Antibody variants against an HTH arsR-type domain-containing protein

The target is an HTH arsR-type domain-containing protein from Bacillus: MNNTQNHQLKISEENIEMLKILAHPSRVRIVLTLLSNKILNVAEMVNILQMPQPTVSQHLSKMKGKILGSDRRGLEVYYYISNPKIPQIIEILASTNK

The starting antibody Fv, with VH and VL each numbered sequentially: VH: EVQLVQSGAEVKKPGSSVKVSCKASGGSIIFDWISWVRQAPGQGLEWMGGIILLIRRINYAQKFQGRVTITADESTSTAYMELSSLRSEDTAVYYCARGQFGESRGLLVSWGQGTLVTVSS VL: NFMLTQPHSVSESPGKTVTISCTRSSGSILGLGVYWYQQRPGSAPTTVIYRNSNRSSGVPDRFSGSIDSSSNSASLTISGLKTEDEADYYCQSEDVVTWELVFGGGTKLTVL

Backbone model:
């Protein structure tokens, strides 16, 4: 079975893990906000989303490295979408077939 | 307030390249999305590409992919756009524009004065 | 990519109200927000509306932006028209996947 050649579609373990992480309402809201604003720090996300800072920080931690990148500038950490598949997935999910 | 000052007008021959500069005053461009937009005489606005320096993200319009190169120098707060293999239809005013990211900011909030590039034999 | 369609020209008398439409050909007009730019002859564009309905600094409150999801369109409304409002107006939207900024063809506003 190990050497059976197969022309089936294949999805990487990394992409499956990314999908598992994306599958949460609050994390989708964070992603949508970052698609619009491109780069935000935690305080800005708290204010825009009206979501408690510990909750925002917990979700950011789960997404970091799989969906989001971050960059520290002084005392603030700025987050952005780093996974190029995320915009594609969101466009498909938000589209009504047009 | 950030002001964008562009380099002066240029006259170029077909097949050559042009590099337009866009200097921001009054602050760092590290958090900005600097875009390049051109406008041929009597025509509308056309986006060419943009750069976000903080994350080293560069995006090009598909039409210009392979001919346009966008760079930036944080130490001088200057962005550059270079367009190669110039043709007469590249005659246009070239604008830089910046967006600031954050809660109440948006894309293309401030515009440079424009740089006329004329391509003629 | 998608297209943004605007009327080529609109005109109205001083003191009246004008609405400039911007219709998106595919994908939702809601996307990542609609922007509006004003360009007077011989001048660089200036941003008047960002993210659908927010006025840029210094823009009078007689300028307003709105979205109509049912027609997949955005509108710029200018009330109390003044002769200084005579300009070309462009809408703009972003392609979510490519980050390409797509402009409408522009609308020439004449104030008679």
């Amino acid at each position: 079975m190990n050497n059976t050649q197969n022309h089936q579609l294949k999805i990487s373990e990394e992409n499956i893990e990314m999908l598992k992480i994306l599958a949460h309402p609050s994390r989708v809201r964070i992603v949508l906000t970052l698609l619009s604003n491109k780069i935000l720090n935690v305080a800005e996300m708290v204010n825009i989303l009206q979501m408690p800072q510990p909750t925002v920080s917990q979700h950011l931690s789960k997404m970091k490295g799989k969906i989001l990148g971050s960059d520290r500038r002084g005392l603030e950490v700025y987050y952005y979408i780093s996974n190029p598949k995320i915009p594609q997935i969101i466009e498909i999910l938000a589209s009504t077939n047009k | 307030e950030v002001q964008l000052v562009q380099s002066g007008a240029e006259v170029k021959k077909p097949g050559s390249s042009v590099k337009v500069s866009c200097k921001a005053s009054g602050g760092s461009i590290i958090f900005d999305w600097i875009s390049w937009v051109r406008q041929a005489p009597g025509q509308g606005l056309e986006w060419m590409g943009g750069i976000i320096l903080l994350i080293r993200r560069i995006n090009y319009a598909q039409k210009f992919q392979g001919r346009v190169t966008i760079t930036a120098d944080e130490s001088t707060s200057t962005a550059y756009m270079e367009l190669s293999s110039l043709r007469s239809e590249d005659t246009a005013v070239y604008y830089c524009a910046r967006g600031q990211f954050g809660e109440s900011r948006g894309l293309l909030v401030s515009w440079g004065q424009g740089t006329l590039v004329t391509v003629s034999s | 990519n998608f297209m943004l369609t605007q009327p080529h020209s609109v005109s109205e008398s001083p003191g009246k109200t004008v609405t400039i439409s911007c219709t998106r050909s595919s994908g939702s007009i809601l996307g990542l927000g609609v922007y509006w730019y004003q360009q007077r002859p011989g001048s660089a564009p200036t941003t008047v509306i960002y993210r659908n309905s927010n006025r840029s600094s210094g823009v009078p409150d007689r300028f307003s932006g709105s979205i109509d999801s049912s027609s997949n369109s955005a509108s710029l409304t200018i009330s109390g028209l003044k002769t200084e409002d005579e300009a070309d107006y462009y809408c703009q939207s972003e392609d979510v996947v490519t980050w390409e900024l797509v402009f409408g063809g522009g609308t020439k506003l004449t104030v008679l």

Every structure and binding outcome here is a computed prediction, and none comes from an experiment.

Q: What does VL L32N, in CDR-L1, do to the starting design?

A: This candidate is predicted to bind much more weakly, so the start remains the reference, the design to beat. The leucine rests against target L35, while the asparagine variant cannot be placed reliably on the target. A polar amide is probably a poor partner for that hydrophobic spot.

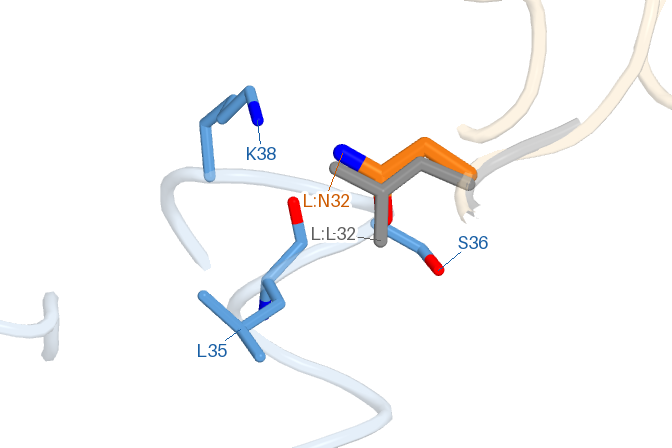
VL L32N laid onto the reference pose near target L35, S36 and K38, with the old side chain gray, the new one orange and target residues blue. Each close-up shows one of several predicted models, with close polar atoms joined by dashes; the discussion ignores those that don't recur across predictions.

Q: How does VH I55V / VL S26Y, in CDR-H2 and CDR-L1, fare?

A: It is predicted to bind more weakly and is set aside. VH I55 lies against target I39 and Y80, whereas VL S26 has no consistent partner. The candidate's binding position is uncertain. Valine may fill the space less well, but the new tyrosine could also be responsible.

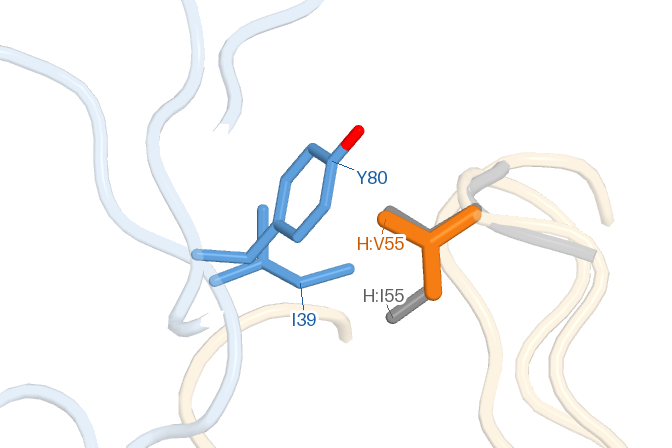
VH I55V laid onto the reference pose, with target I39 and Y80.

Q: What follows from VL G31L, in CDR-L1?

A: The antibody is predicted to bind more tightly, and this candidate becomes the reference. Glycine makes no lasting contact, while leucine brushes target L32, S36 and I90. Even light coverage of this largely hydrophobic helical surface seems to help, although VL V97 loses touch with target E91.

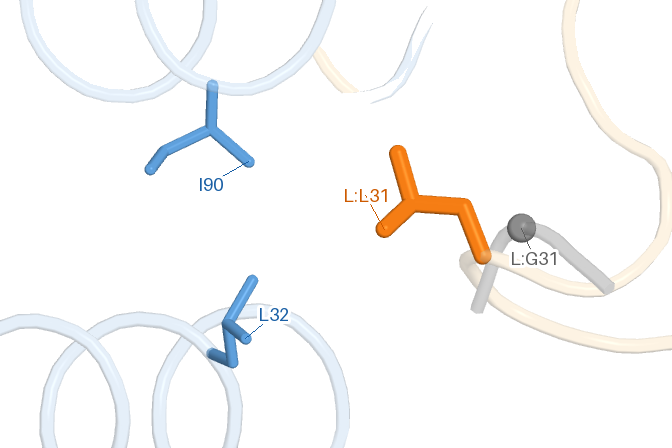
VL G31L beside target L32 and I90.

Q: What about VH E103Y / VL V96R, in CDR-H3 and CDR-L3?

A: Predicted binding is far weaker, and the reference stands. VH E103 hydrogen-bonds to target N47 and leans on I48, and VL V96 sits against target L35 and E91. The candidate has no dependable pose. Either larger side chain might crowd its site, whatever attraction target E91 offers an arginine.

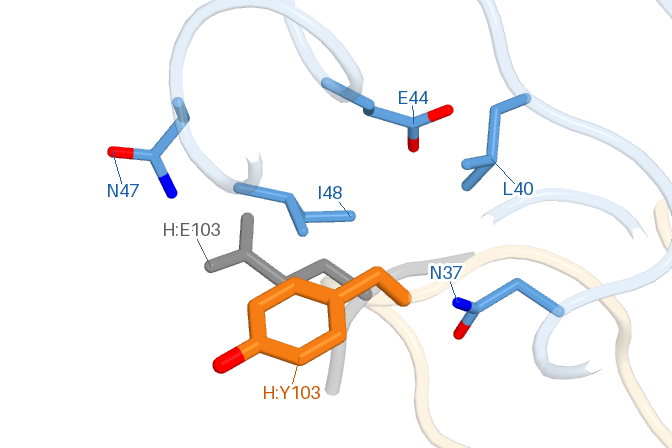
VH E103Y with target N37, E44, N47 and I48.

Q: How does VH E103I / VL E94D, in the same two loops, compare?

A: This pair is predicted to bind more weakly and is dropped. Isoleucine cannot make the glutamate's hydrogen bond to target N47 and only grazes N37. The shorter aspartate keeps the salt bridge to target K38. Backbone hydrogen bonds form to target R73 and E91, but VH L54 leaves target I39 and VL L32 leaves target L35, hydrophobic losses that may outweigh the gains.

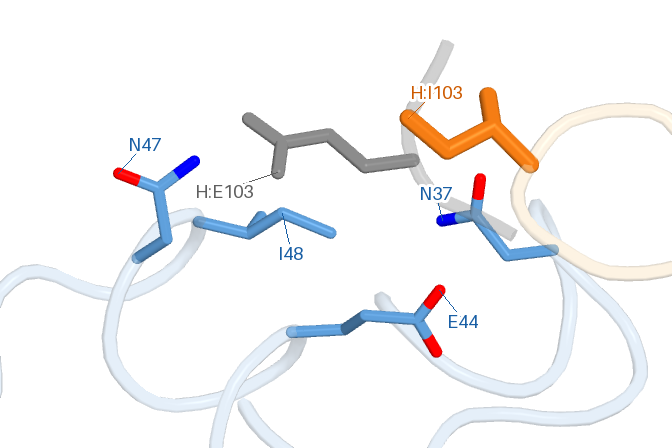
VH E103I among target N37, E44, N47 and I48.

Q: What is the effect of VH F31Y/F101W, in CDR-H1 and CDR-H3?

A: The reference stays, as the candidate is predicted to bind more weakly. Tyrosine preserves the contacts with target R73 and Y78, while tryptophan keeps target I39 but gives up K38. That loss may matter despite a salt bridge gained between framework residue VH E74 and target R73, though neither substitution is tested alone.

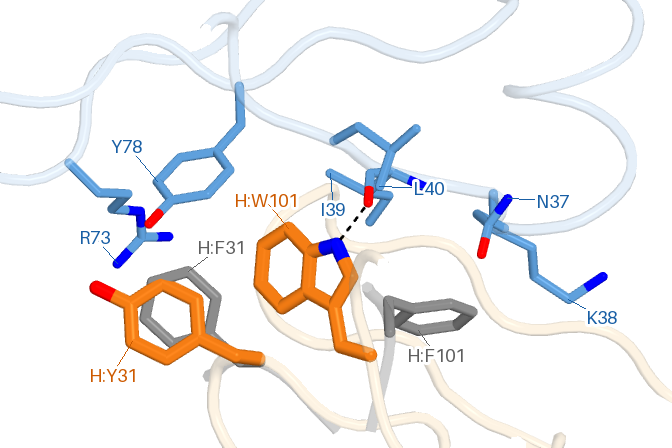
VH F31Y/F101W with target K38, I39, R73 and Y78.

Q: What happens with VH G102Y, in CDR-H3?

A: Predicted binding is about the same, so glycine stays. Where glycine skims target N37, I39, L40 and E44, tyrosine settles against E44, and VL L31 also reaches target A94. The site appears to have room for a ring without rewarding it.

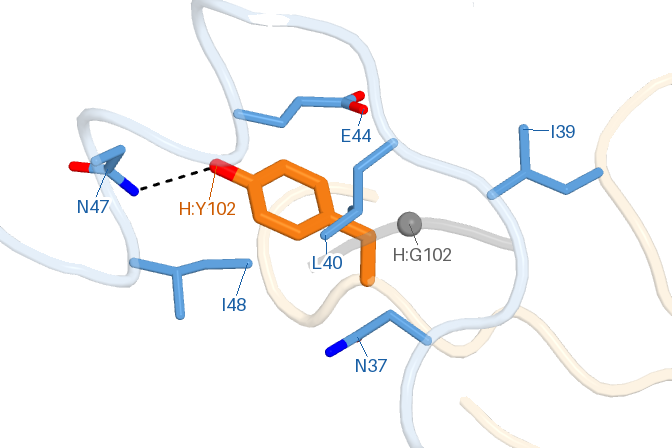
VH G102Y near target N37, I39, L40 and E44.

Q: Where does VH L54Y/F101L, in CDR-H2 and CDR-H3, land?

A: It is predicted to bind about as tightly as the reference and is not adopted. Of the leucine's target partners, I39, R73 and Y78, VH Y54 keeps only Y78, while VH position 101 trades target K38 and I39 for N37 and E44. The antibody shifts, gaining backbone hydrogen bonds to target S36 and N37 and losing some packing elsewhere. The changes seem to cancel.

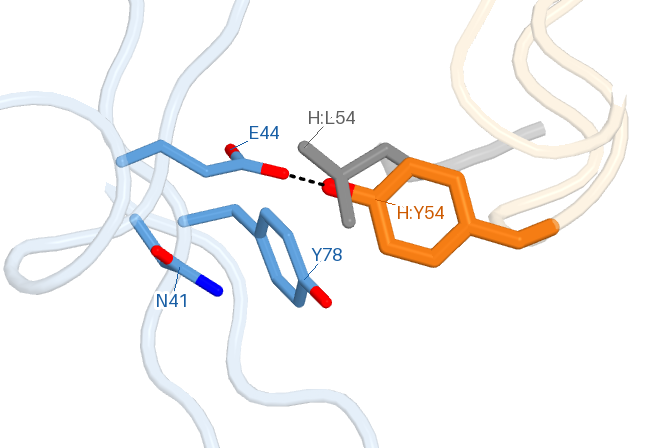
VH L54Y with target N41, E44 and Y78, the old binder laid onto the new pose.

Q: What does VL L32Y/V96F, in CDR-L1 and CDR-L3, do?

A: The candidate is predicted to bind much more weakly and is discarded. Both original residues touch target L35, with the leucine also meeting S36 and the valine E91. No trustworthy pose emerges with the two rings, so crowding around target L35 is only a plausible explanation.

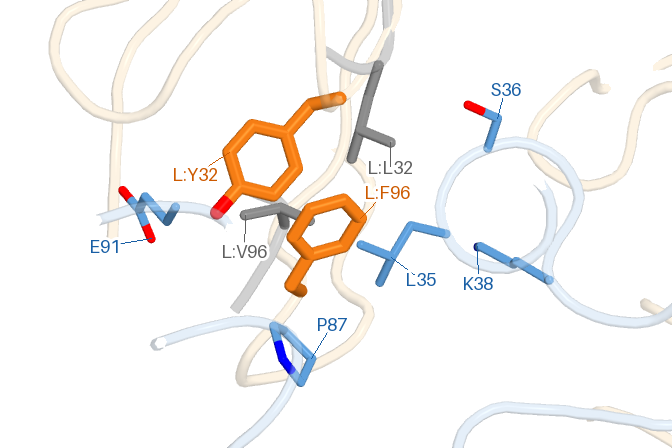
VL L32Y/V96F around target L35, S36 and E91.

Q: How does VH F101Q / VL L31Q, in CDR-H3 and CDR-L1, turn out?

A: Binding is predicted to be far weaker, leaving the reference in place. The phenylalanine lies against target K38 and I39, and the leucine lightly touches target L32, S36 and I90. With glutamines, the model cannot settle on a placement. Losing nonpolar surface at either site could be the cause.

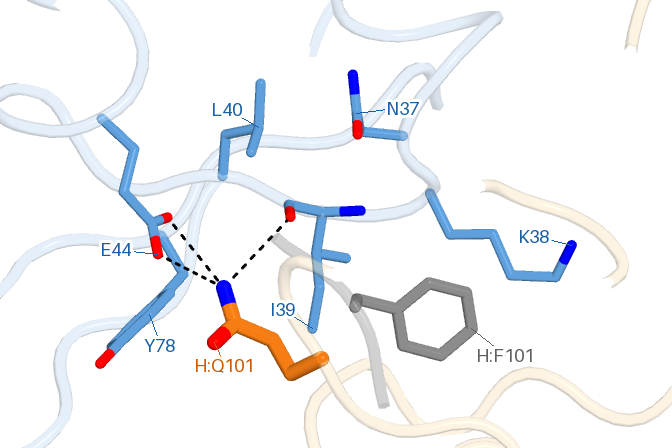
VH F101Q near target N37, K38, I39 and L40.

Q: And VL L31I/V97W, in CDR-L1 and CDR-L3?

A: It is predicted to bind more weakly, so neither substitution is kept. Isoleucine meets target E91 instead of the leucine's patch around I90. Tryptophan retains the valine's contact with target Q88, adds I92 and hydrogen-bonds to E91. However, VL V96 loses target L35 and VL W99 loses target K38, which suggests that the new contacts displace more useful ones.

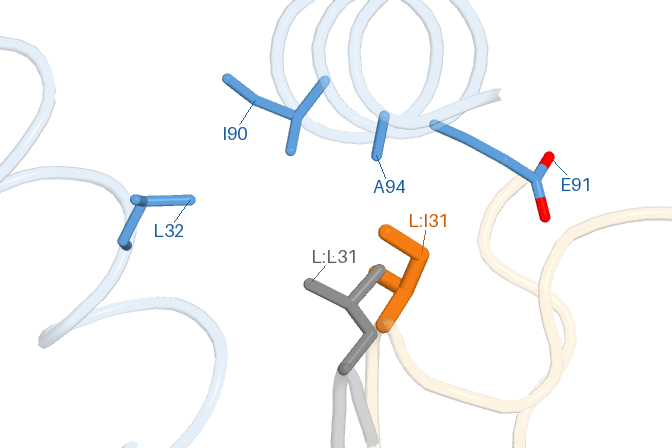
VL L31I with target L32, I90, E91 and A94.

Q: What comes of VH F31R/F101Y, in CDR-H1 and CDR-H3?

A: Predicted to bind more tightly, this candidate takes over as the reference. Arginine gives up target R73 but keeps Y78, adds a salt bridge to E44, and both touches I39 and hydrogen-bonds to its backbone. Tyrosine only skims target N37 and I39, where phenylalanine packs against K38 and I39. Salt bridges also form from VH E74 to target R73 and from VL R24 to target E91. Charge pairing may explain the gain, but the credit belongs to the two substitutions together.

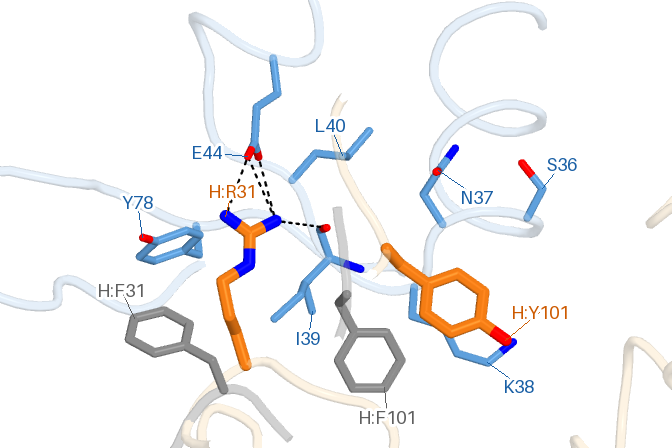
VH F31R/F101Y with target N37, K38, I39, E44 and Y78.

Q: How does VH R105Y / VL W99Y, in CDR-H3 and CDR-L3, fare?

A: The pair is predicted to bind more tightly, and both substitutions enter the reference. VH R105 has no regular partner, whereas VH Y105 lies against target K38 and makes a backbone-to-backbone hydrogen bond with S36. VL Y99 keeps the tryptophan's contact with target K38. VH Y101 now engages target L40 and the N41 backbone, while VH R31 lets go of target I39 and E44. A closer fit along this target loop is a likely reason.

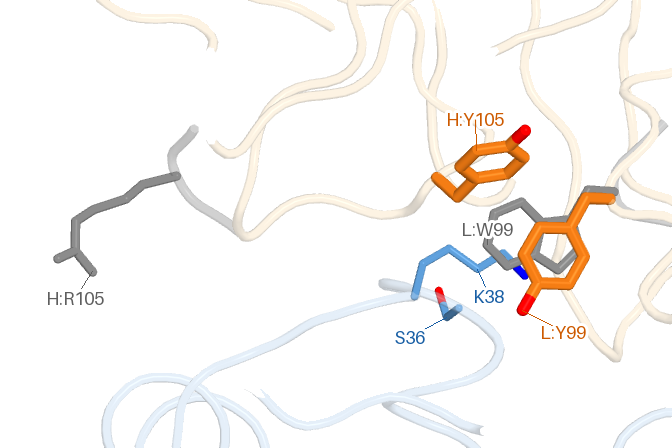
VH R105Y / VL W99Y with target S36 and K38, the old binder laid onto the new pose.

Q: What about VL L32W/V96G, in CDR-L1 and CDR-L3?

A: This candidate is predicted to bind much more weakly and goes no further. Tryptophan keeps target L35, exchanges S36 for P87 and hydrogen-bonds to E91. Glycine abandons the valine's contacts with target L35 and E91 and just grazes P87, while VL L31 loses target A94. Bulk at one position apparently cannot replace a side chain at the other.

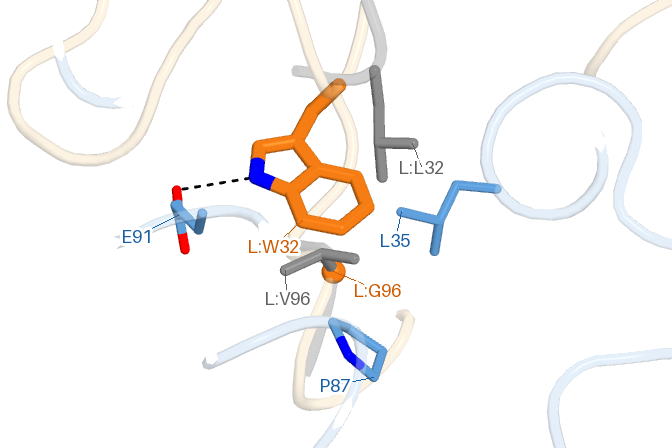
VL L32W/V96G with target L35, P87 and E91, the old binder laid onto the new pose.

Q: What is the effect of VH G102A, in CDR-H3?

A: Predicted binding hardly changes, and the reference holds. Alanine preserves the backbone hydrogen bond to target N37 and adds contact with E44, while VH Y101 loses a hydrogen bond to target N41. As with tyrosine here, reaching target E44 brings no clear benefit.

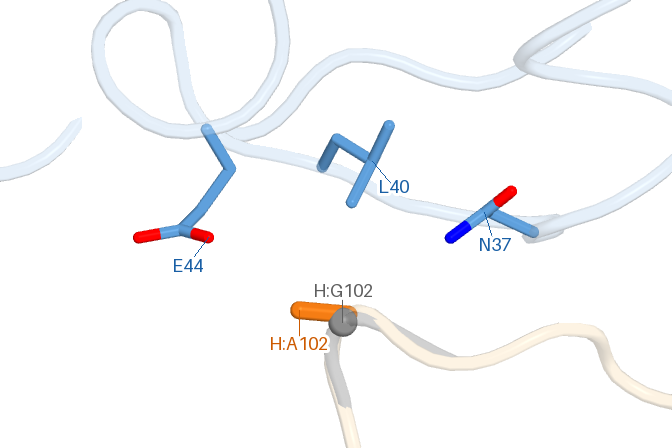
VH G102A beside target N37, L40 and E44.

Q: How does VH L54M/Y105R, in CDR-H2 and CDR-H3, compare?

A: It is predicted to bind more weakly and is not carried forward. Methionine still meets target I39, R73 and Y78 but loses the backbone hydrogen bond to R73, and arginine gives up target S36 and K38. As the antibody shifts, VH R31 regains target I39 and E44, and VH Y101 loses target L40 and N41. This reverses changes seen when VH Y105 comes in, hinting that the tyrosine matters, though methionine may share the blame.

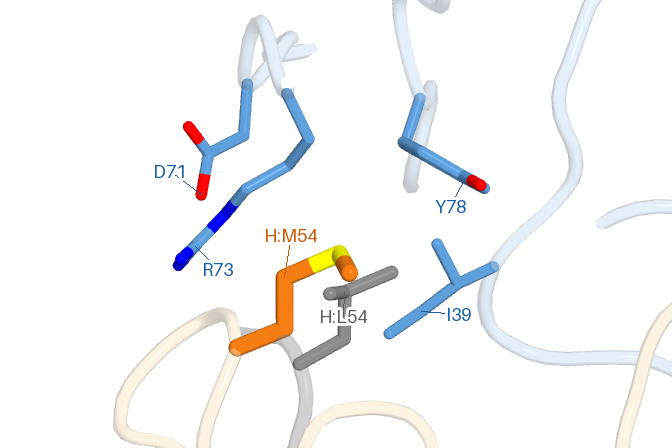
VH L54M with target I39, D71, R73 and Y78.

The best design overall carries VH F31R/F101Y/R105Y and VL G31L/W99Y, and is predicted to bind much more tightly than the start, with a confidently modelled interface. Its sequence is: VH: EVQLVQSGAEVKKPGSSVKVSCKASGGSIIRDWISWVRQAPGQGLEWMGGIILLIRRINYAQKFQGRVTITADESTSTAYMELSSLRSEDTAVYYCARGQYGESYGLLVSWGQGTLVTVSS VL: NFMLTQPHSVSESPGKTVTISCTRSSGSILLLGVYWYQQRPGSAPTTVIYRNSNRSSGVPDRFSGSIDSSSNSASLTISGLKTEDEADYYCQSEDVVTYELVFGGGTKLTVL

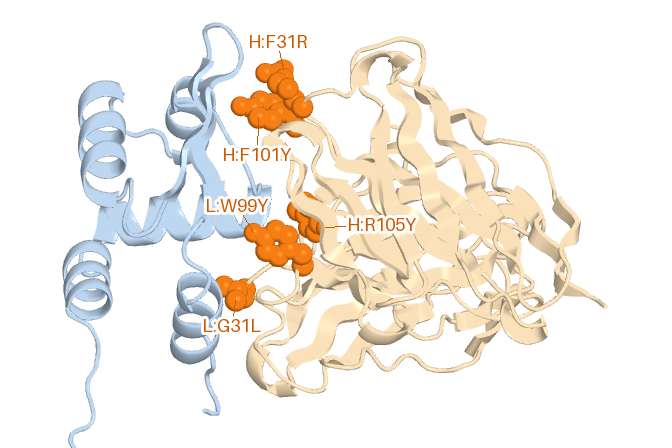
The whole final complex, with the target pale blue, the binder pale orange and side chains that differ from the start as orange spheres.

The predictions favor a binder that wraps the target stretch from S36 to N41. Target K38 is met by an acid at VL 94, aromatic rings at VH 105 and VL 99, and isoleucine at VH 52. The CDR-H3 backbone hydrogen-bonds to target S36 and N37. Tyrosine at VH 101, favored together with arginine at VH 31, offers a ring for target L40 and hydrogen bonding for N41. Nearby, aliphatic VH L54 and I55 cover target I39, Y78 and Y80, and VH E74 pairs with target R73.

On the target's helices, the predictions favor medium-sized aliphatic side chains: leucine at VL 31 against target I90 and A94, and leucine at VL 32 with valine at VL 96 around target L35. They argue most directly against asparagine at VL 32. Paired substitutions also caution against rings at VL 32, against arginine, phenylalanine or glycine at VL 96, and against glutamines at VH 101 and VL 31. Enlarging VH 102 offers little, and new contacts tend not to improve predicted binding when they cost packing against target L35 or K38.